Client: Which surface does the binder cover? The target is the CRISPR system Cms protein Csm2 from Caldicellulosiruptor: MQKQKANQYNDEQNNRENKIWGDFVIEKMNLLLDKEKDRDGLLFYETAEEIGKMLVGKITMTQIRKVFSEIQKKSKIKNKINPKQEVKRIEMIMAYTVGRFRSDKNKNDWQSFFKVVKKAGDMVIQNKWTFDDYKNFFEAIIAYYRYHGGREQ

The starting design is a 68-residue minibinder: SERERRLRKRRNEAVGASRLIELLDERGIDDGAIIDRLFDEVFDAIEAADDLDEAEVRRAVREIVDRV

A model of the two together, with the target as the first chain:
């Protein structure tokens, strides 16, 4: 009994110590799966703000802007593309980008941002988000990133 | 209400940031100091206005970029 409780306690403590901010944010994004529970969009924008704040000083505006530019280009011609295939393509681009930074001091911030991109894309694949919802979420992330002091330089 | 006003400001900032990035890409603007200034001008214009709809935000952004 006590041995099992001690092991369970250590596992829970280790899980908290090994988690990165992306792990907590993607759990919060689960609350965005049901639009009826967020009709005024407050949680949507609060979650985007949290992500934007976490990225300030860790990933440059140039780096984030490049990912968003890929999303923006495809949203203009969305009737000619499969939204589910497109979110997976953007995920692949992000995986490639993150791989370049696996030895960087901010690697956990890159991994966290990847988790966000993947989670948002999964919500499109699950038919919980449209591609417009996906795009709007990243628009909000960039706006909050800038609002909280994110810079090109 | 004040809550609705704040949400509208945040939505307008998202729209403004999106439109600005679109125009930066279209016009090949990649100078970091210019880009930082343009973001400041866009957000200042949104803050200064009481009520903008999306079309007005997009027009304001274009006018700001056109001056570059």
């Amino acid at each position: 009994m006590q041995k099992q409780k001690a092991n369970q306690y250590n596992d829970e403590q280790n899980n908290r110590e090994n988690k990165i901010w992306g792990d907590f944010v993607i759990e919060k994004m689960n609350l965005l799966l049901d639009k009826e529970k967020d009709r005024d969009g407050l949680l949507f924008y609060e979650t985007a703000e949290e992500i934007g704040k976490m990225l300030v000083g860790k990933i440059t505006m140039t780096q984030i802007r490049k990912v968003f530019s890929e999303i923006q280009k495809k949203s203009k011609i969305k009737n000619k593309i499969n939204p589910k295939q497109e979110v997976k393509r953007i995920e692949m681009i992000m995986a490639y980008t993150v791989g370049r930074f696996r030895s960087d001091k901010n690697k956990n911030d890159w991994q966290s941002f990847f988790k966000v991109v993947k989670k948002a894309g999964d919500m499109v694949i699950q038919n919980k988000w449209t591609f417009d919802d996906y795009k709007n979420f990243f628009e909000a992330i960039i706006a909050y990133y800038r609002y909280h002091g994110g810079r090109e330089q | 209400s004040e809550r609705e006003r704040r949400l509208r400001k945040r939505r307008n900032e998202a729209v403004g940031a999106s439109r600005l990035i679109e125009l930066l890409d279209e016009r090949g603007i990649d100078d970091g100091a210019i880009i930082d200034r343009l973001f400041d001008e866009v957000f200042d214009a949104i803050e200064a206005a009481d009520d903008l709809d999306e079309a007005e935000v997009r027009r304001a952004v274009r006018e700001i970029v056109d001056r570059v």

Consultant: A mostly helical face, where the target's Y45, M61, F68, I142, A143, Y144 and Y147 offer nonpolar surface among charged residues such as K76 and R146. The binder's first two helices lie across it. All structures and outcomes here are predicted computationally, not measured by experiment.

Client: The first round makes E13H+S18G+I21M+F39W in the binder. What happens?

Consultant: The calculation favors it, making it the current lead. On helix 1, G18 gives up serine's side-chain hydrogen bonds to target Q72 and E139 but keeps a backbone bond to Q72. M21 inherits isoleucine's partners, and H13 makes little contact. On helix 2, the larger W39 adds target I142. A closer fit may explain the gain, but no substitution is isolated.

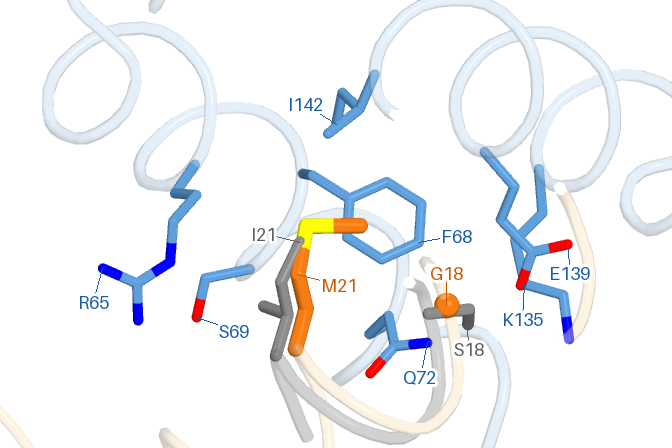
I21M and S18G near target R65, F68, Q72, E139 and I142, with old side chains gray, new ones orange and target residues blue. In every panel, a dashed line is a polar contact in that particular model; the discussion ignores those that don't recur across predictions.

Client: What about G18A alone?

Consultant: It is disfavored. The backbone bond survives and the added methyl meets target E139, but binder A14 loses that same partner, and binder D25 loses its hydrogen bond to target S69. I infer that even a small side chain here shifts the helix.

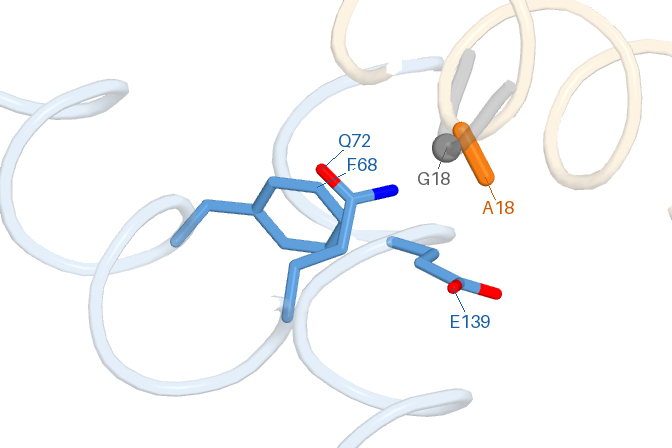
G18A beside target F68, Q72 and E139.

Client: And R10Y, on helix 1?

Consultant: Strongly favored, and it becomes the current lead. Arginine lies against target Y45 and Y144 and forms a salt bridge with E49. Tyrosine keeps those neighbors, hydrogen-bonds to E49 and extends over target L42 and E46. Binder H13 also gains a hydrogen bond to target Y144. A broad, rigid ring probably fills this patch better than a flexible chain.

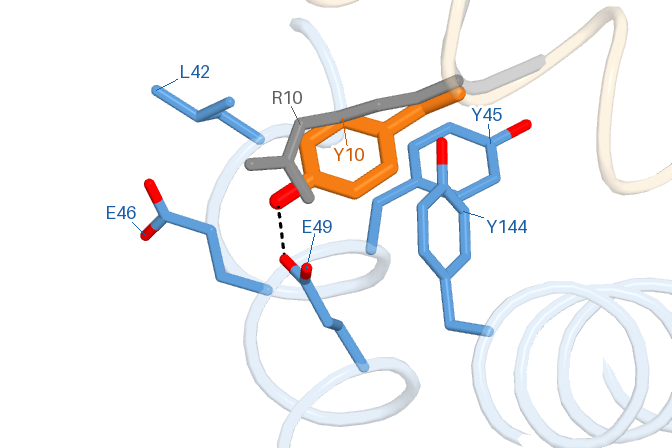
R10Y among target L42, Y45, E46, E49 and Y144.

Client: How does R6K+R11K+E26S+F43S fare?

Consultant: It comes out about even, so the current lead stays. K6 pairs with target E46 and K11 settles against target Y45, while S26 drops the salt bridge to target K76 and S43 sheds most of the ring's contacts. Gains and losses may cancel.

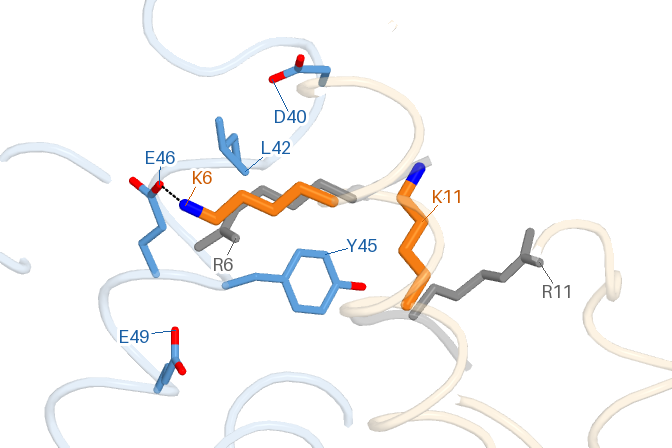
R6K and R11K near target L42, Y45 and E46.

Client: What of R3K+R6M+L7A+L24W?

Consultant: The calculation disfavors it. Target D40 loses both its salt bridge from position 3 and its contact with position 7. W24 reaches target R65, apparently too little to compensate for loosening the start of helix 1.

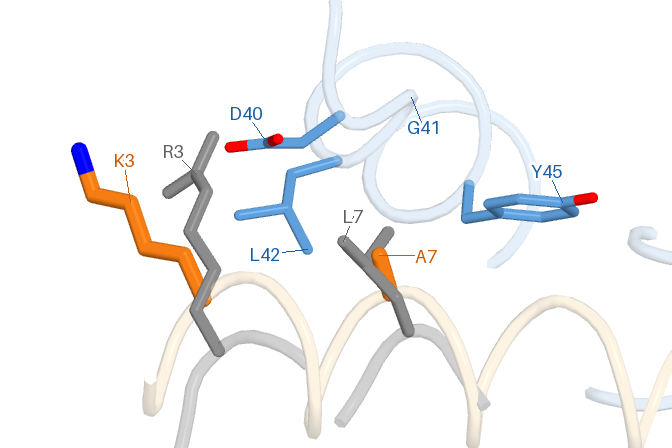
L7A and R3K near target D40, L42 and Y45.

Client: The next round is G18M+W39L+F43Y+E47P.

Consultant: That is strongly disfavored. The binder cannot be placed reliably, so there are no new contacts to interpret. Crowding at position 18 would fit the alanine result, and proline could disturb helix 2, but both are conjecture.

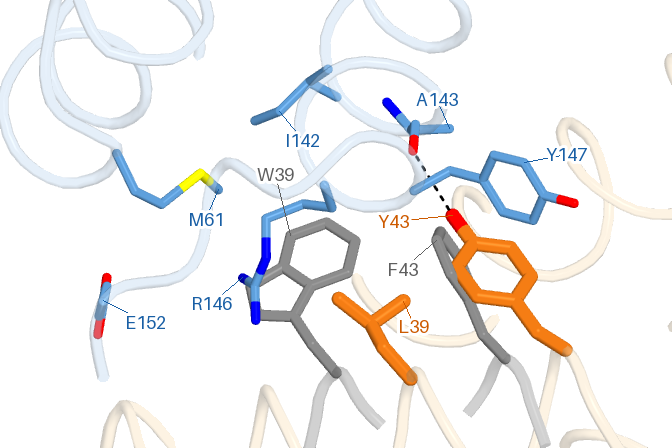
F43Y and W39L with target M61, I142, R146 and Y147.

Client: And R6D+A14M+D25N+F43L?

Consultant: Also disfavored by a wide margin. M14 reaches further, to target Y45 and N136, yet L43 loses target A143 and binder H13 loses its bond to target Y144. D6 has no lasting partner. Bulk at position 14 may displace neighboring contacts, though its share is unknown.

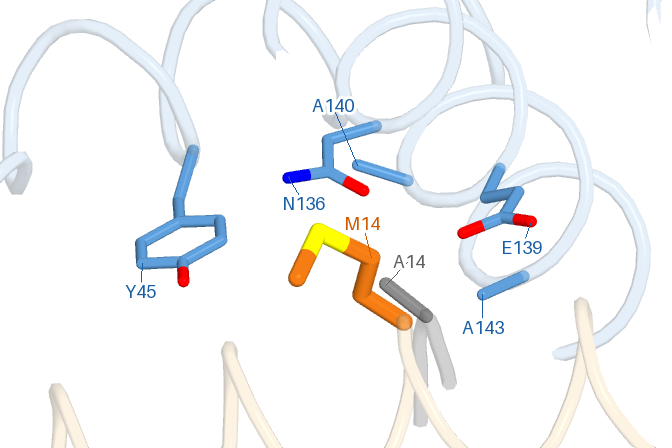
A14M among target Y45, N136, E139 and A140.

Client: What does R3F+E22F+L24M+D40S do?

Consultant: The calculation strongly disfavors it. F3 cannot keep arginine's salt bridge to target D40, binder S40 loses the bridge to target R146, and F22 only grazes target Q72, leaving K76. These polar sites seem poorly served by the set of uncharged replacements.

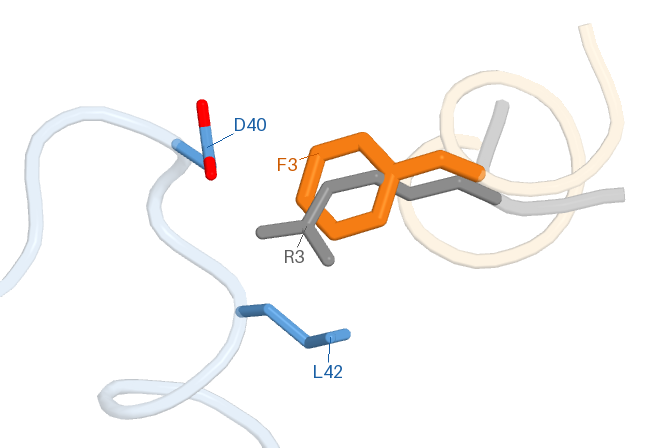
R3F beside target D40 and L42.

Client: How about R3H+A17L+W39A+F43Y?

Consultant: It is heavily disfavored. A39 no longer reaches target M61 or I142, and Y43 retains only target Y147. H3 trades a salt bridge for a hydrogen bond, while L17 finds no new partner. Lost nonpolar contact along helix 2 is a plausible cause.

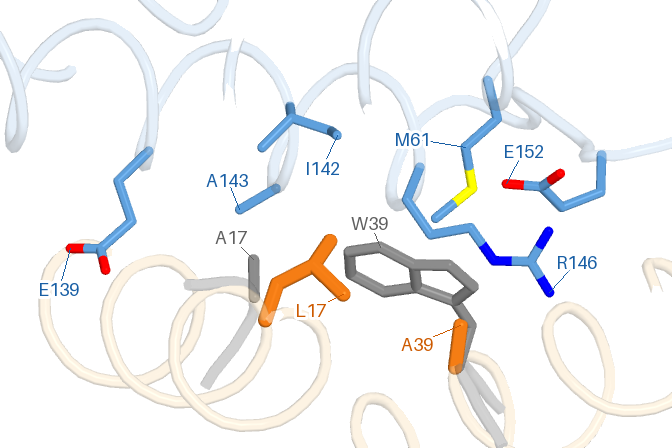
A17L and W39A near target M61, I142, A143 and R146.

Client: And R6Y+Y10E+E26H+F43Y?

Consultant: This round is strongly disfavored too. E10 still meets target Y45 and Y144 but abandons L42, E46 and E49, whose two acids probably repel it. H26 loses the bridge to target K76, and Y43 again loses target A143 and R146, so the cost may be shared.

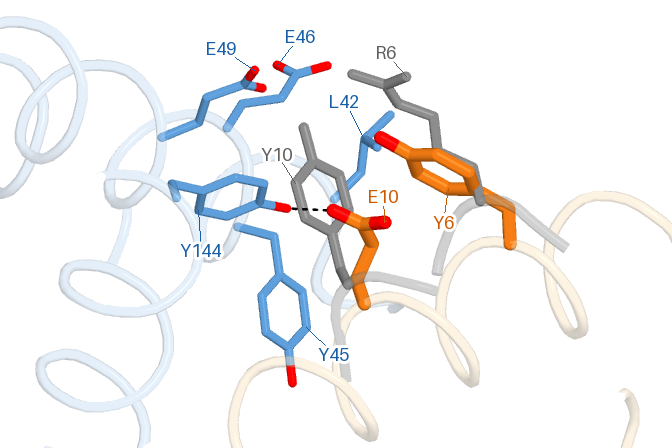
Y10E and R6Y near target L42, Y45, E46, E49 and Y144.

Client: What comes of W39F+D44A+L52M+E54R?

Consultant: Essentially no change, and it is not kept. F39 loses target I142 but holds M61 and R146, while the other positions stay off the target. Phenylalanine therefore looks adequate at 39, at least in this combination.

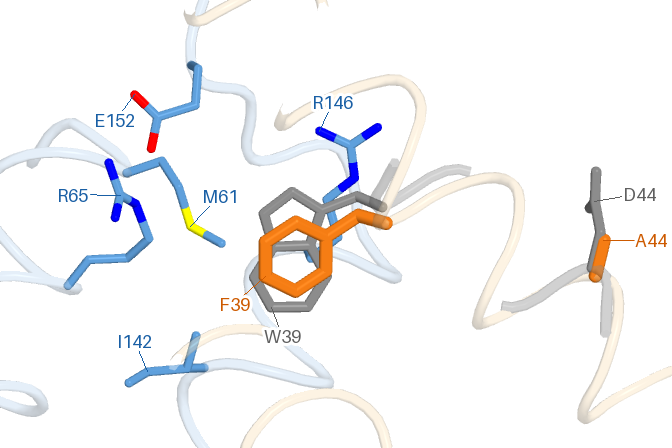
W39F and D44A with target M61, I142 and R146.

Client: Next is V15Q+G16A+D40P+E47D.

Consultant: The calculation favors it, and it becomes the current lead. On helix 2, P40 gives up the salt bridge to target R146, but D47 hydrogen-bonds to target Y147 and binder D36 gains a bridge to target R151. Q15 and A16 have no lasting target partners, although alanine may steady helix 1 better than glycine. The credit cannot be divided.

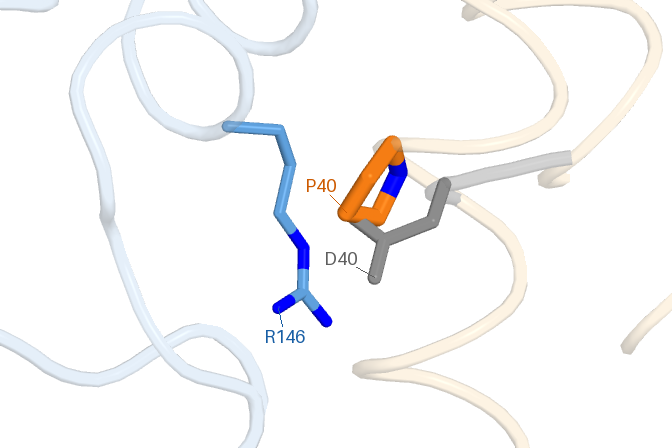
Binder D40P beside target R146.

Client: Then what about D47K?

Consultant: It is roughly neutral, so D47 stays. The hydrogen bond to target Y147 disappears, as do the bridges from binder E22 and E26 to target K76. The contacts do not explain why this costs so little.

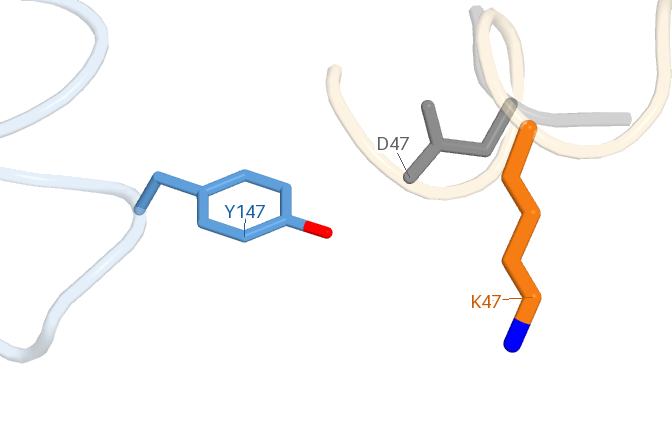
D47K beside target Y147.

Client: And R6K by itself?

Consultant: The calculation has no real preference, and R6 remains. Either side chain rests on target L42 and pairs with target E46, so a long, positively charged residue seems sufficient.

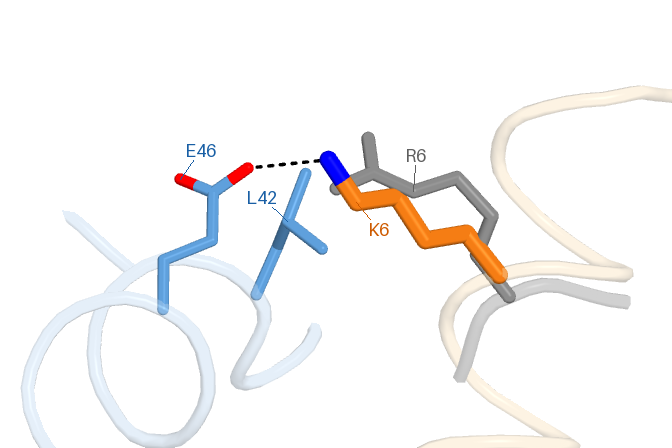
R6K beside target L42 and E46.

Client: What does G32Y do, on helix 2?

Consultant: It about ties with the current lead and is not adopted. Glycine only brushes target E152, whereas tyrosine lies against E152 and Q153. Added contact with this possibly mobile chain end appears to be worth little.

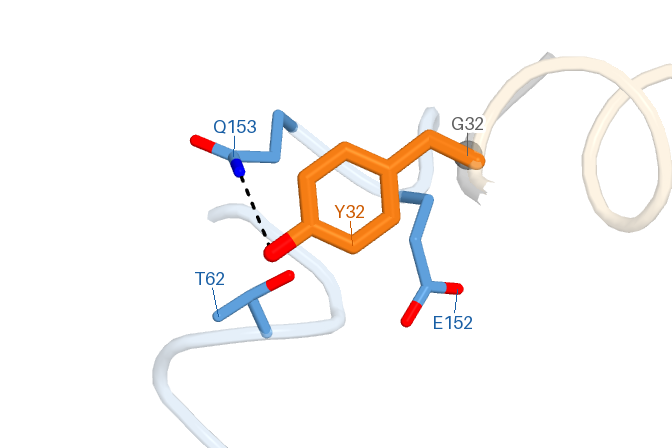
G32Y near target T62, E152 and Q153.

Client: How does H13I+G18D+M21F+F43V come out?

Consultant: Strongly disfavored, with no dependable model of the complex. The replaced residues span much of the interface, including target Y144, Q72, I142 and R146. Again a side chain at position 18 is suspect, here an acid near target E139, but the cause is unresolved.

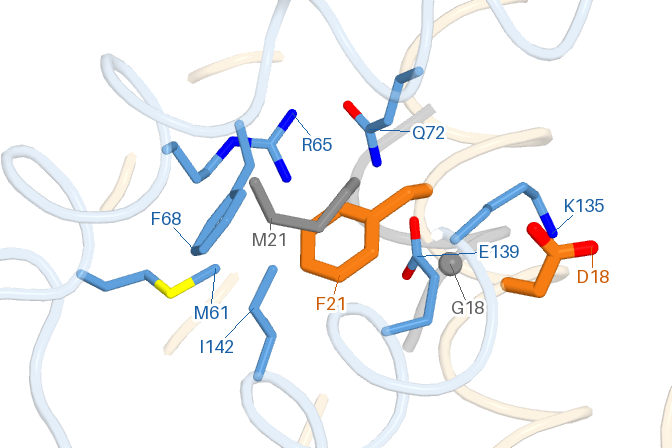
M21F and G18D with target M61, R65, Q72, E139 and I142.

Client: And Y10F+E26K+I35V+F43N?

Consultant: The calculation disfavors it. F10 keeps tyrosine's neighbors but lacks the hydroxyl that bonds to target E49. K26 loses the bridge to target K76, N43 loses target A143 and R146, and V35 still meets target E152. The hydroxyl may help, but these losses are entangled.

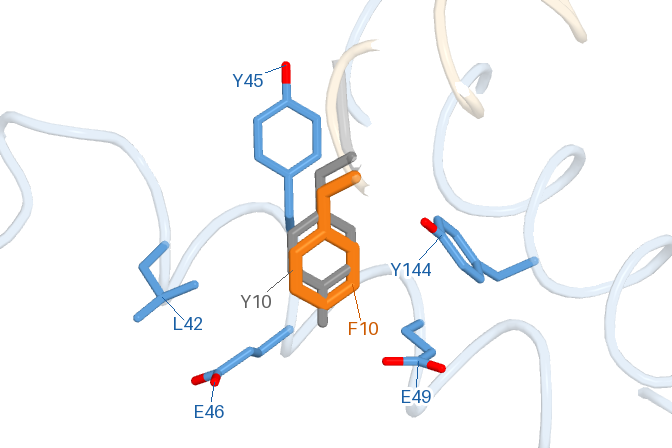
Y10F among target L42, Y45, E46, E49 and Y144.

Client: Which design is best overall?

Consultant: The one from round twelve, carrying R10Y+E13H+V15Q+G16A+S18G+I21M+F39W+D40P+E47D. It is strongly favored over the start, with a confidently predicted interface. Its sequence is: SERERRLRKYRNHAQAAGRLMELLDERGIDDGAIIDRLWPEVFDAIDAADDLDEAEVRRAVREIVDRV

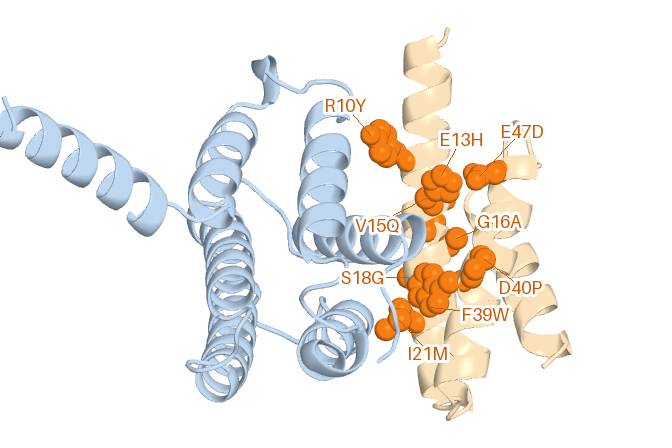
The final complex, with the target pale blue, the binder pale orange and side chains that differ from the start as orange spheres.

Client: So what does this target want from a binder?

Consultant: The predictions most clearly favor tyrosine at binder position 10, spanning target L42, Y45, E46, E49 and Y144, and glycine at 18, close against target Q72. Single substitutions support both.

Evidence from combinations is softer. It favors histidine at 13 by target Y144, small residues at 14 and 17, methionine at 21, and tryptophan or phenylalanine at 39. F43 covers target A143, R146 and Y147, although serine is tolerated in one combination. Around the edge, the favored design matches charges: R3 to target D40, arginine at 6 (or equally lysine) to target E46, and D36 to target R146 and R151. The bridges to target K76 look more dispensable.

The predictions argue against a side chain at 18, and against combinations that put an acid at 10, remove the ring at 39 or replace R3. Extra contact alone, as at position 32, need not improve predicted binding.